The target is a bacterial Hpt domain-containing protein.

Target sequence: MSLESCYAAMGGDLEGVRGRLLTDERIRKFAAIFLEDKSFENLGASLEEGNLAEAFRAAHTMKGISRDLGFTPLFEASSALSDALRLDDAGVPADMSAVPELLRVTEEAYQRTVAAVSAL

Starting minibinder: SESIDDLIDRAFEAHRRIIRRRAAGDDDDDDEEEEEDIEELLRLLRELARRAAEEGDRSVAFIVFFLLKTLAYRLGPRAQ

Backbone model:
């Protein structure tokens, strides 16, 4: 699968990532890091355990990776989830009631992105 | 001298070994190998950062930050 088809399938910003990494070879190589990243699995596990600080770290990491690689739907979903999970000084998340739906949207974006990148 | 692309490839492979080791969940037998891989990666990233600054290469700087970001996540509480 071409990079064009891959980024179209996930709804991403290929021209943005080309501006950052310059070569398609680098983009393919760094997309492979995403496939080996466990931040989404860690996010789910952390939420099940009630470890909200780790859940925030995982969502924030997914946001950064997806922004850098031009994975736009995953970036937008994980950014919103990260904001909802951000803890105040007392360890209280900004909007815990939004988290179940934001997690669902993030999972859909994640699976769409993984499917596209895996086909490279 | 070693090219920028060669340094990037070595940094990528060291990063990949760290990620794969952590994904496998092995704790005890791999700690020394992980520390060696982390030390190699940080050395390579420091060299890449220096050359990126000298040459004004924003793409190489971006790569350094990306690999640092993903490494820092993996090092989490165990890195403290």
């Amino acid at each position: 699968m071409s990079l064009e088809s891959c980024y179209a399938a996930m709804g991403g910003d290929l021209e943005g990532v080309r501006g950052r990494l310059l070569t398609d070879e680098r983009i393919r190589k760094f997309a492979a890091i995403f496939l080996e990243d466990k931040s989404f699995e860690n996010l789910g596990a952390s939420l099940e355990e009630g470890n909200l600080a780790e859940a925030f770290r995982a969502a924030h990491t997914m946001k950064g990776i997806s922004r850098d690689l031009g994975f736009t739907p995953l970036f937008e979903a994980s950014s919103a989830l990260s904001d909802a999970l951000r803890l105040d000084d007392a360890g209280v998340p900004a909007d815990m009631s939004a988290v179940p739906e934001l997690l669902r949207v993030t999972e859909e974006a994640y699976q769409r992105t993984v499917a596209a990148v895996s086909a490279l | 001298s070693e090219s920028i692309d060669d340094l990037i490839d070595r940094a990528f492979e060291a990063h990949r070994r760290i990620i794969r080791r952590r994904a496998a969940g092995d704790d005890d037998d791999d700690d020394e190998e992980e520390e060696e891989d982390i030390e190699e990666l940080l050395r390579l990233l420091r060299e890449l950062a220096r050359r990126a600054a000298e040459e004004g290469d924003r793409s190489v700087a971006f790569i350094v930050f990306f690999l640092l970001k993903t490494l820092a996540y993996r090092l989490g509480p165990r890195a403290q």

All structures and effects on binding described here were computed, and none was measured.

The first design, F66W, gave a predicted loss of affinity against the starting binder, which served as the reference. On helix 3, F66 had lain against target F30, I33, I65, D68 and L69. The tryptophan design could not be placed with confidence, so its contacts are unknown, but this mostly hydrophobic site may have had no room for a larger ring.

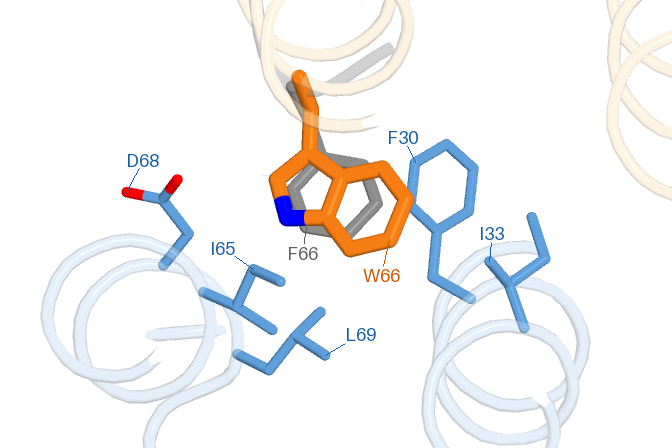
F66W near target F30, I33, I65, D68 and L69, with the old side chain gray, the new one orange and target residues blue. Throughout, dashed lines are the polar contacts of just the one model drawn; the text counts only contacts that most of the models share.

With S59G, the modelled hold on the target was looser than the reference's. This helix 3 serine had hydrogen-bonded to target R26 and to the backbone of target R20 and L21, while resting on L22. Glycine only grazed the site, and the missing hydroxyl probably explained the loss. Binder D57 gained a salt bridge to target R26, and binder H15 lost contact with target I33.

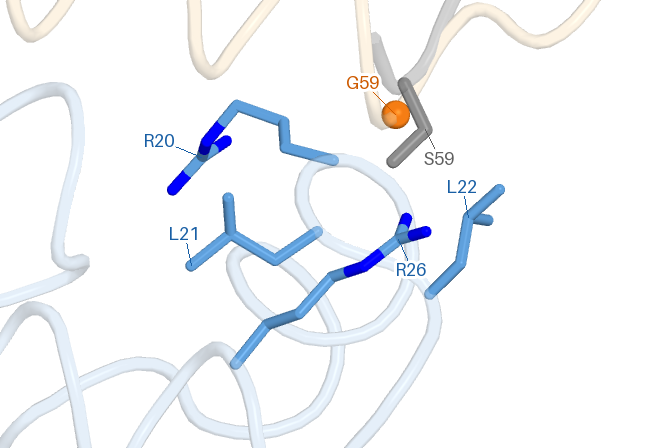
S59G with target R20, L21, L22 and R26.

The R16Y design was expected to bind less avidly than the reference. On helix 1, R16 had formed a salt bridge with target E36, which a neutral tyrosine cannot do. That was a plausible cause, although the new binding mode was too uncertain to inspect.

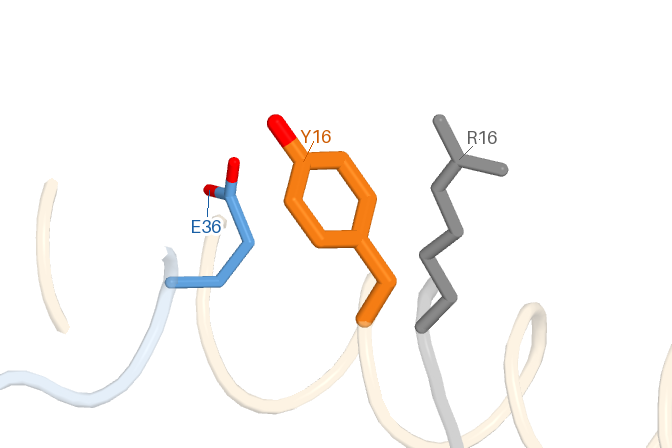
R16Y with target E36.

R20E brought a large drop in predicted affinity. Binder R20, one turn along from R16, had made a second salt bridge to target E36. No reliable complex emerged, but reversing the charge presumably turned attraction into repulsion.

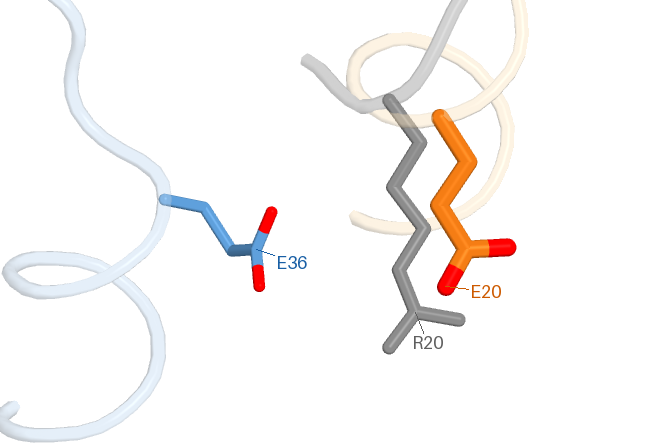
Binder mutation R20E with target E36.

Judged against the reference, I8M had a weaker computed grip. I8, on helix 1, had only brushed target R26 and F30, and the methionine design's placement was uncertain. Such light contacts did not explain the loss.

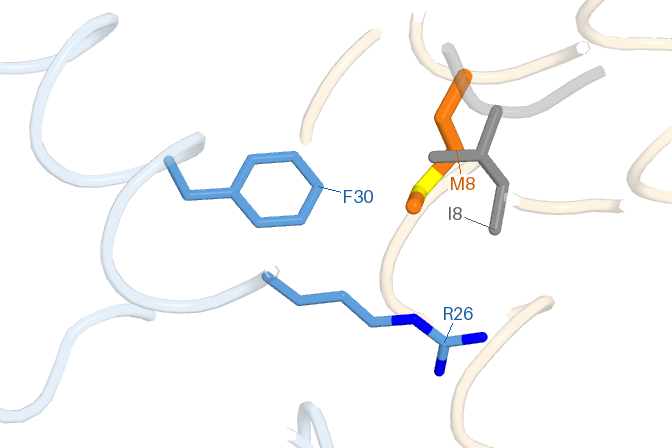
I8M with target R26 and F30.

The D5Q design was predicted to bind about as avidly as the reference, and was not kept. Near the start of helix 1, the salt bridge from D5 to target R26 became a hydrogen bond from glutamine, suggesting that a neutral polar partner could suffice. Elsewhere, binder R74 stopped packing against target D37.

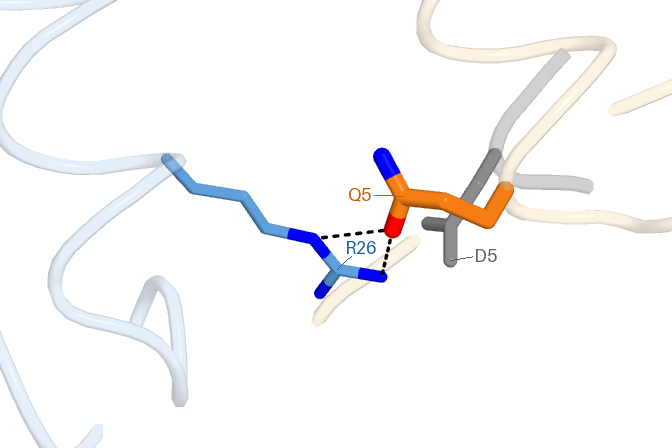
D5Q with target R26.

F62Y lowered predicted affinity. The helix 3 phenylalanine had contacted target R20, L21 and D68, and tyrosine kept only the first of these. Binder I63 also lost target L21, while binder S59 gained packing on that residue but lost its hydrogen bond to the backbone of target R20. The added hydroxyl seemed to fit poorly and unsettle the neighbouring contacts.

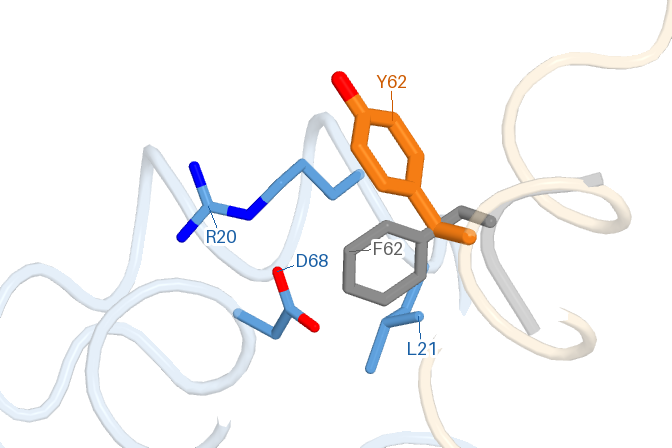
F62Y with target R20, L21 and D68.

E55A left the modelled hold essentially unchanged, and the reference stayed. Neither glutamate nor alanine at this helix 2 position made lasting contact with the target, which probably explained the indifference.

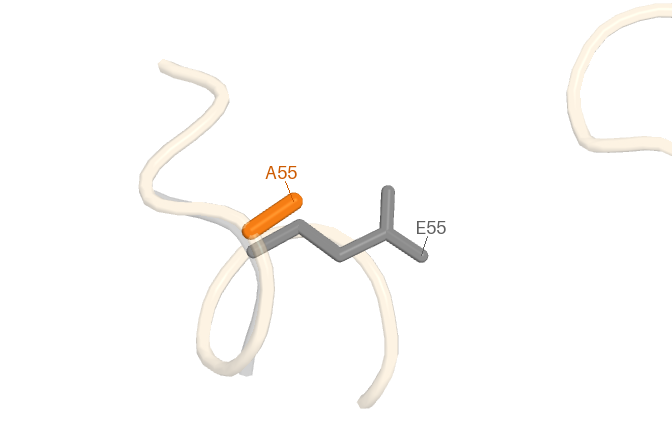
E55A, with no target residue near enough to be drawn.

The D5E design was expected to bind more avidly, and became the reference. Glutamate kept the salt bridge to target R26, although it came close to the like-charged target E25, and binder S59 lost its hydrogen bond to the backbone of target R20. The contacts did not clearly explain the gain. Since the equally long glutamine had made little difference, extra reach may have helped only when combined with a negative charge.

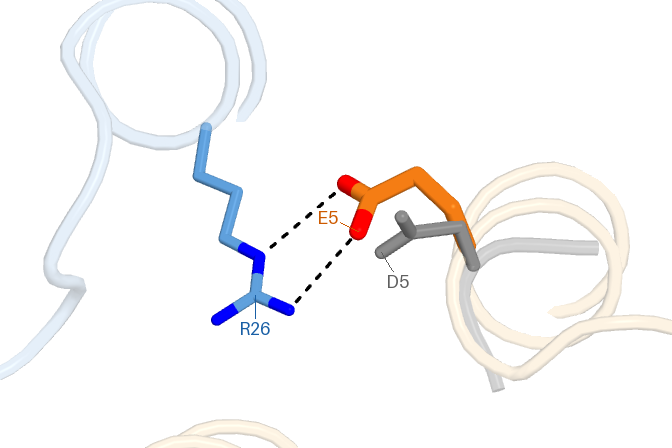
D5E with target R26.

L67V, made on the D5E background, caused a large loss of predicted affinity. L67 on helix 3 had packed against target F30, which the shorter valine scarcely reached. Losing that hydrophobic contact was a likely cause, and valine's lower preference for helices may have added to it.

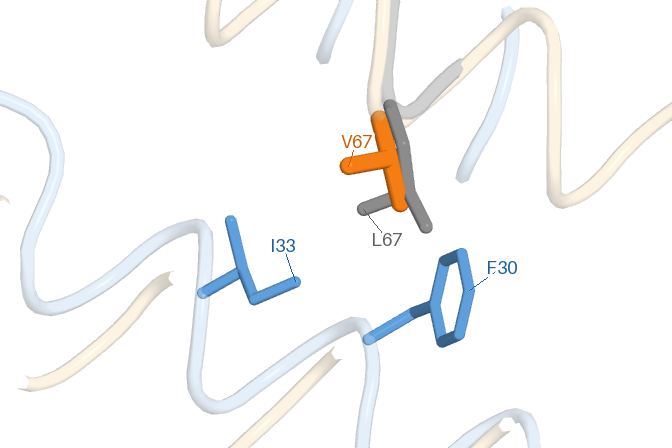
L67V with target F30 and I33.

With D9T, the computed grip was neither firmer nor looser to any clear degree, and the mutation was set aside. The salt bridge from this helix 1 position to target K29 gave way to a hydrogen bond. As at position 5, a neutral polar group appeared able to stand in for aspartate.

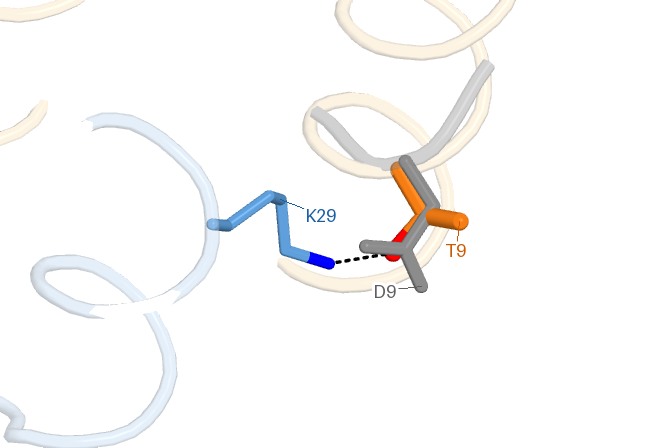
D9T with target K29.

The I19Y design was predicted to bind about as well as the reference, which was retained. On helix 1, I19 had by then only skimmed target E36, whereas tyrosine lay against target I33, E36 and D37. Binder R74 meanwhile lost its hydrogen bond to the backbone of target E36, which may have offset the added packing.

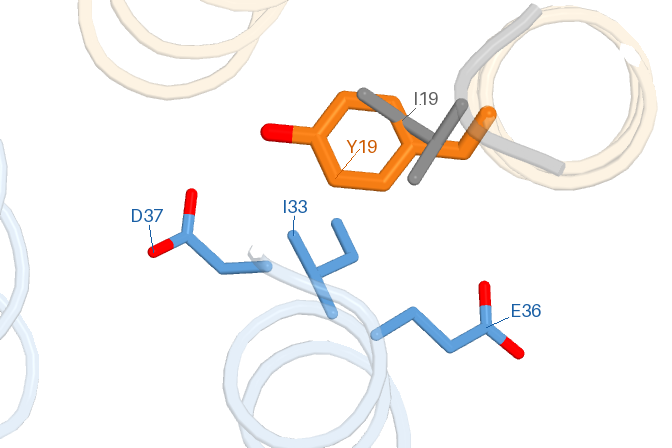
I19Y with target I33, E36 and D37.

F62D sharply reduced predicted affinity, and the design had no dependable docked structure. The mutation removed the ring that had packed against target R20, L21 and D68, and would have put a negative charge near D68. Together with F62Y, this suggested that the site favored a wholly nonpolar side chain.

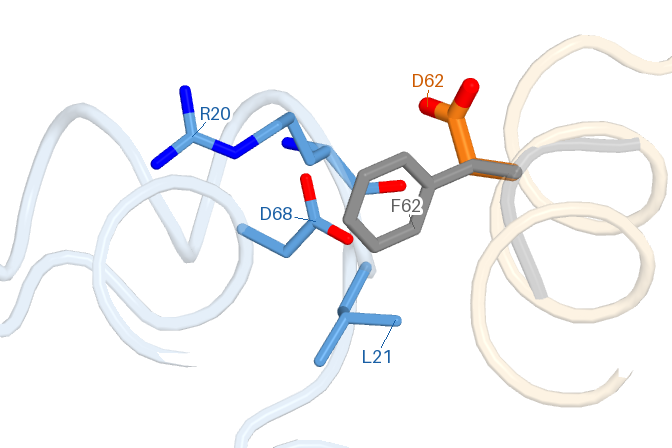
F62D laid onto the earlier design's pose, with target R20, L21 and D68.

R74N had a firmer modelled hold than the reference, and was carried forward with D5E. Late in helix 3, R74 had hydrogen-bonded to the backbone of target E36 and packed against target D37 and K38. Asparagine retained only a glancing contact with D37, so the contacts did not account for the gain. Removing a long, positive side chain from beside target K38 was one possible benefit.

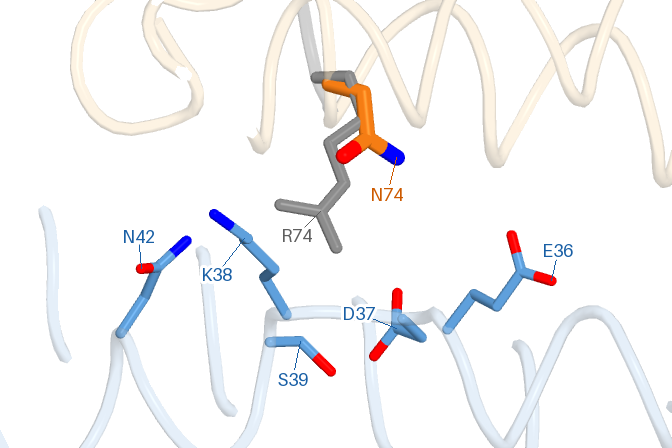
R74N with target E36, D37, K38, S39 and N42.

The Y73Q design was expected to bind less avidly than the D5E+R74N reference. This helix 3 tyrosine had covered target S39, R57, A58 and T61, with a hydrogen bond to N42 and a backbone hydrogen bond to R57. Glutamine kept only the packing on T61, and binder D9 came near the like-charged target E25. The ring and its hydroxyl probably served together as an anchor.

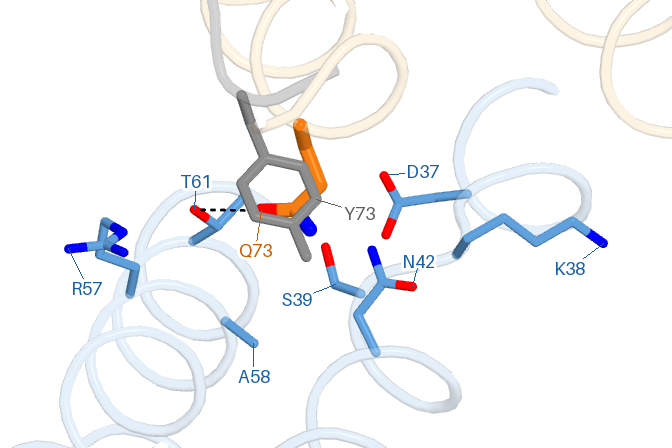
Y73Q with target D37, K38, S39, N42, R57, A58 and T61.

F12V raised predicted affinity and was kept. On helix 1, F12 had packed against target K29 and I33, and valine held both while adding target F30. Binder H15 lost its packing on target I33, as did binder S59 on target L21. The smaller side chain may have let helix 1 settle more comfortably against the target.

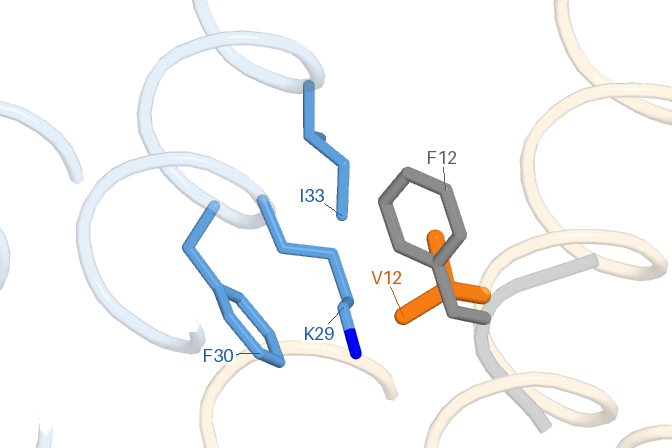
F12V with target K29, F30 and I33.

The best design overall was D5E+F12V+R74N. It had a confidently modelled interface and was predicted to bind far better than the starting binder.

Final sequence: SESIEDLIDRAVEAHRRIIRRRAAGDDDDDDEEEEEDIEELLRLLRELARRAAEEGDRSVAFIVFFLLKTLAYNLGPRAQ

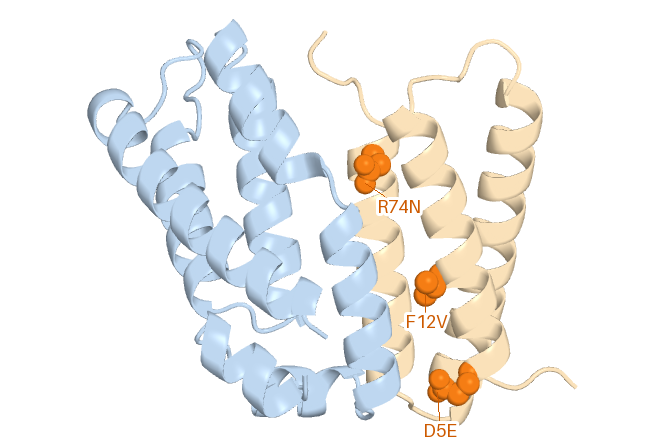
The whole final complex, with the target pale blue, the binder pale orange and the side chains that differ from the start as orange spheres.

For this target, the predictions favor a hydrophobic centre on helix 3, with phenylalanine at binder positions 62 and 66 and leucine at 67. Along with the untested I63, these cover target L21, F30, I65 and L69. Binder S59 and Y73 flank that centre with packing and hydrogen bonds, and binder K69, also untested, pairs with target D68. On helix 1, the predictions favor isoleucine at 8, the compact valine at 12, and arginines at 16 and 20 facing target E36. Glutamate did best at 5, opposite target R26, while either aspartate or threonine served at 9, opposite target K29. Asparagine was preferred to arginine at 74, and the mutations tried at 19 and 55 made little difference.

The changes to avoid most, by these predictions, are an acidic residue at binder position 20 or 62 and shortening 67 to valine. They also disfavor enlarging the ring at 66, adding a hydroxyl at 62, and giving up the serine at 59, the arginine at 16 or the tyrosine at 73.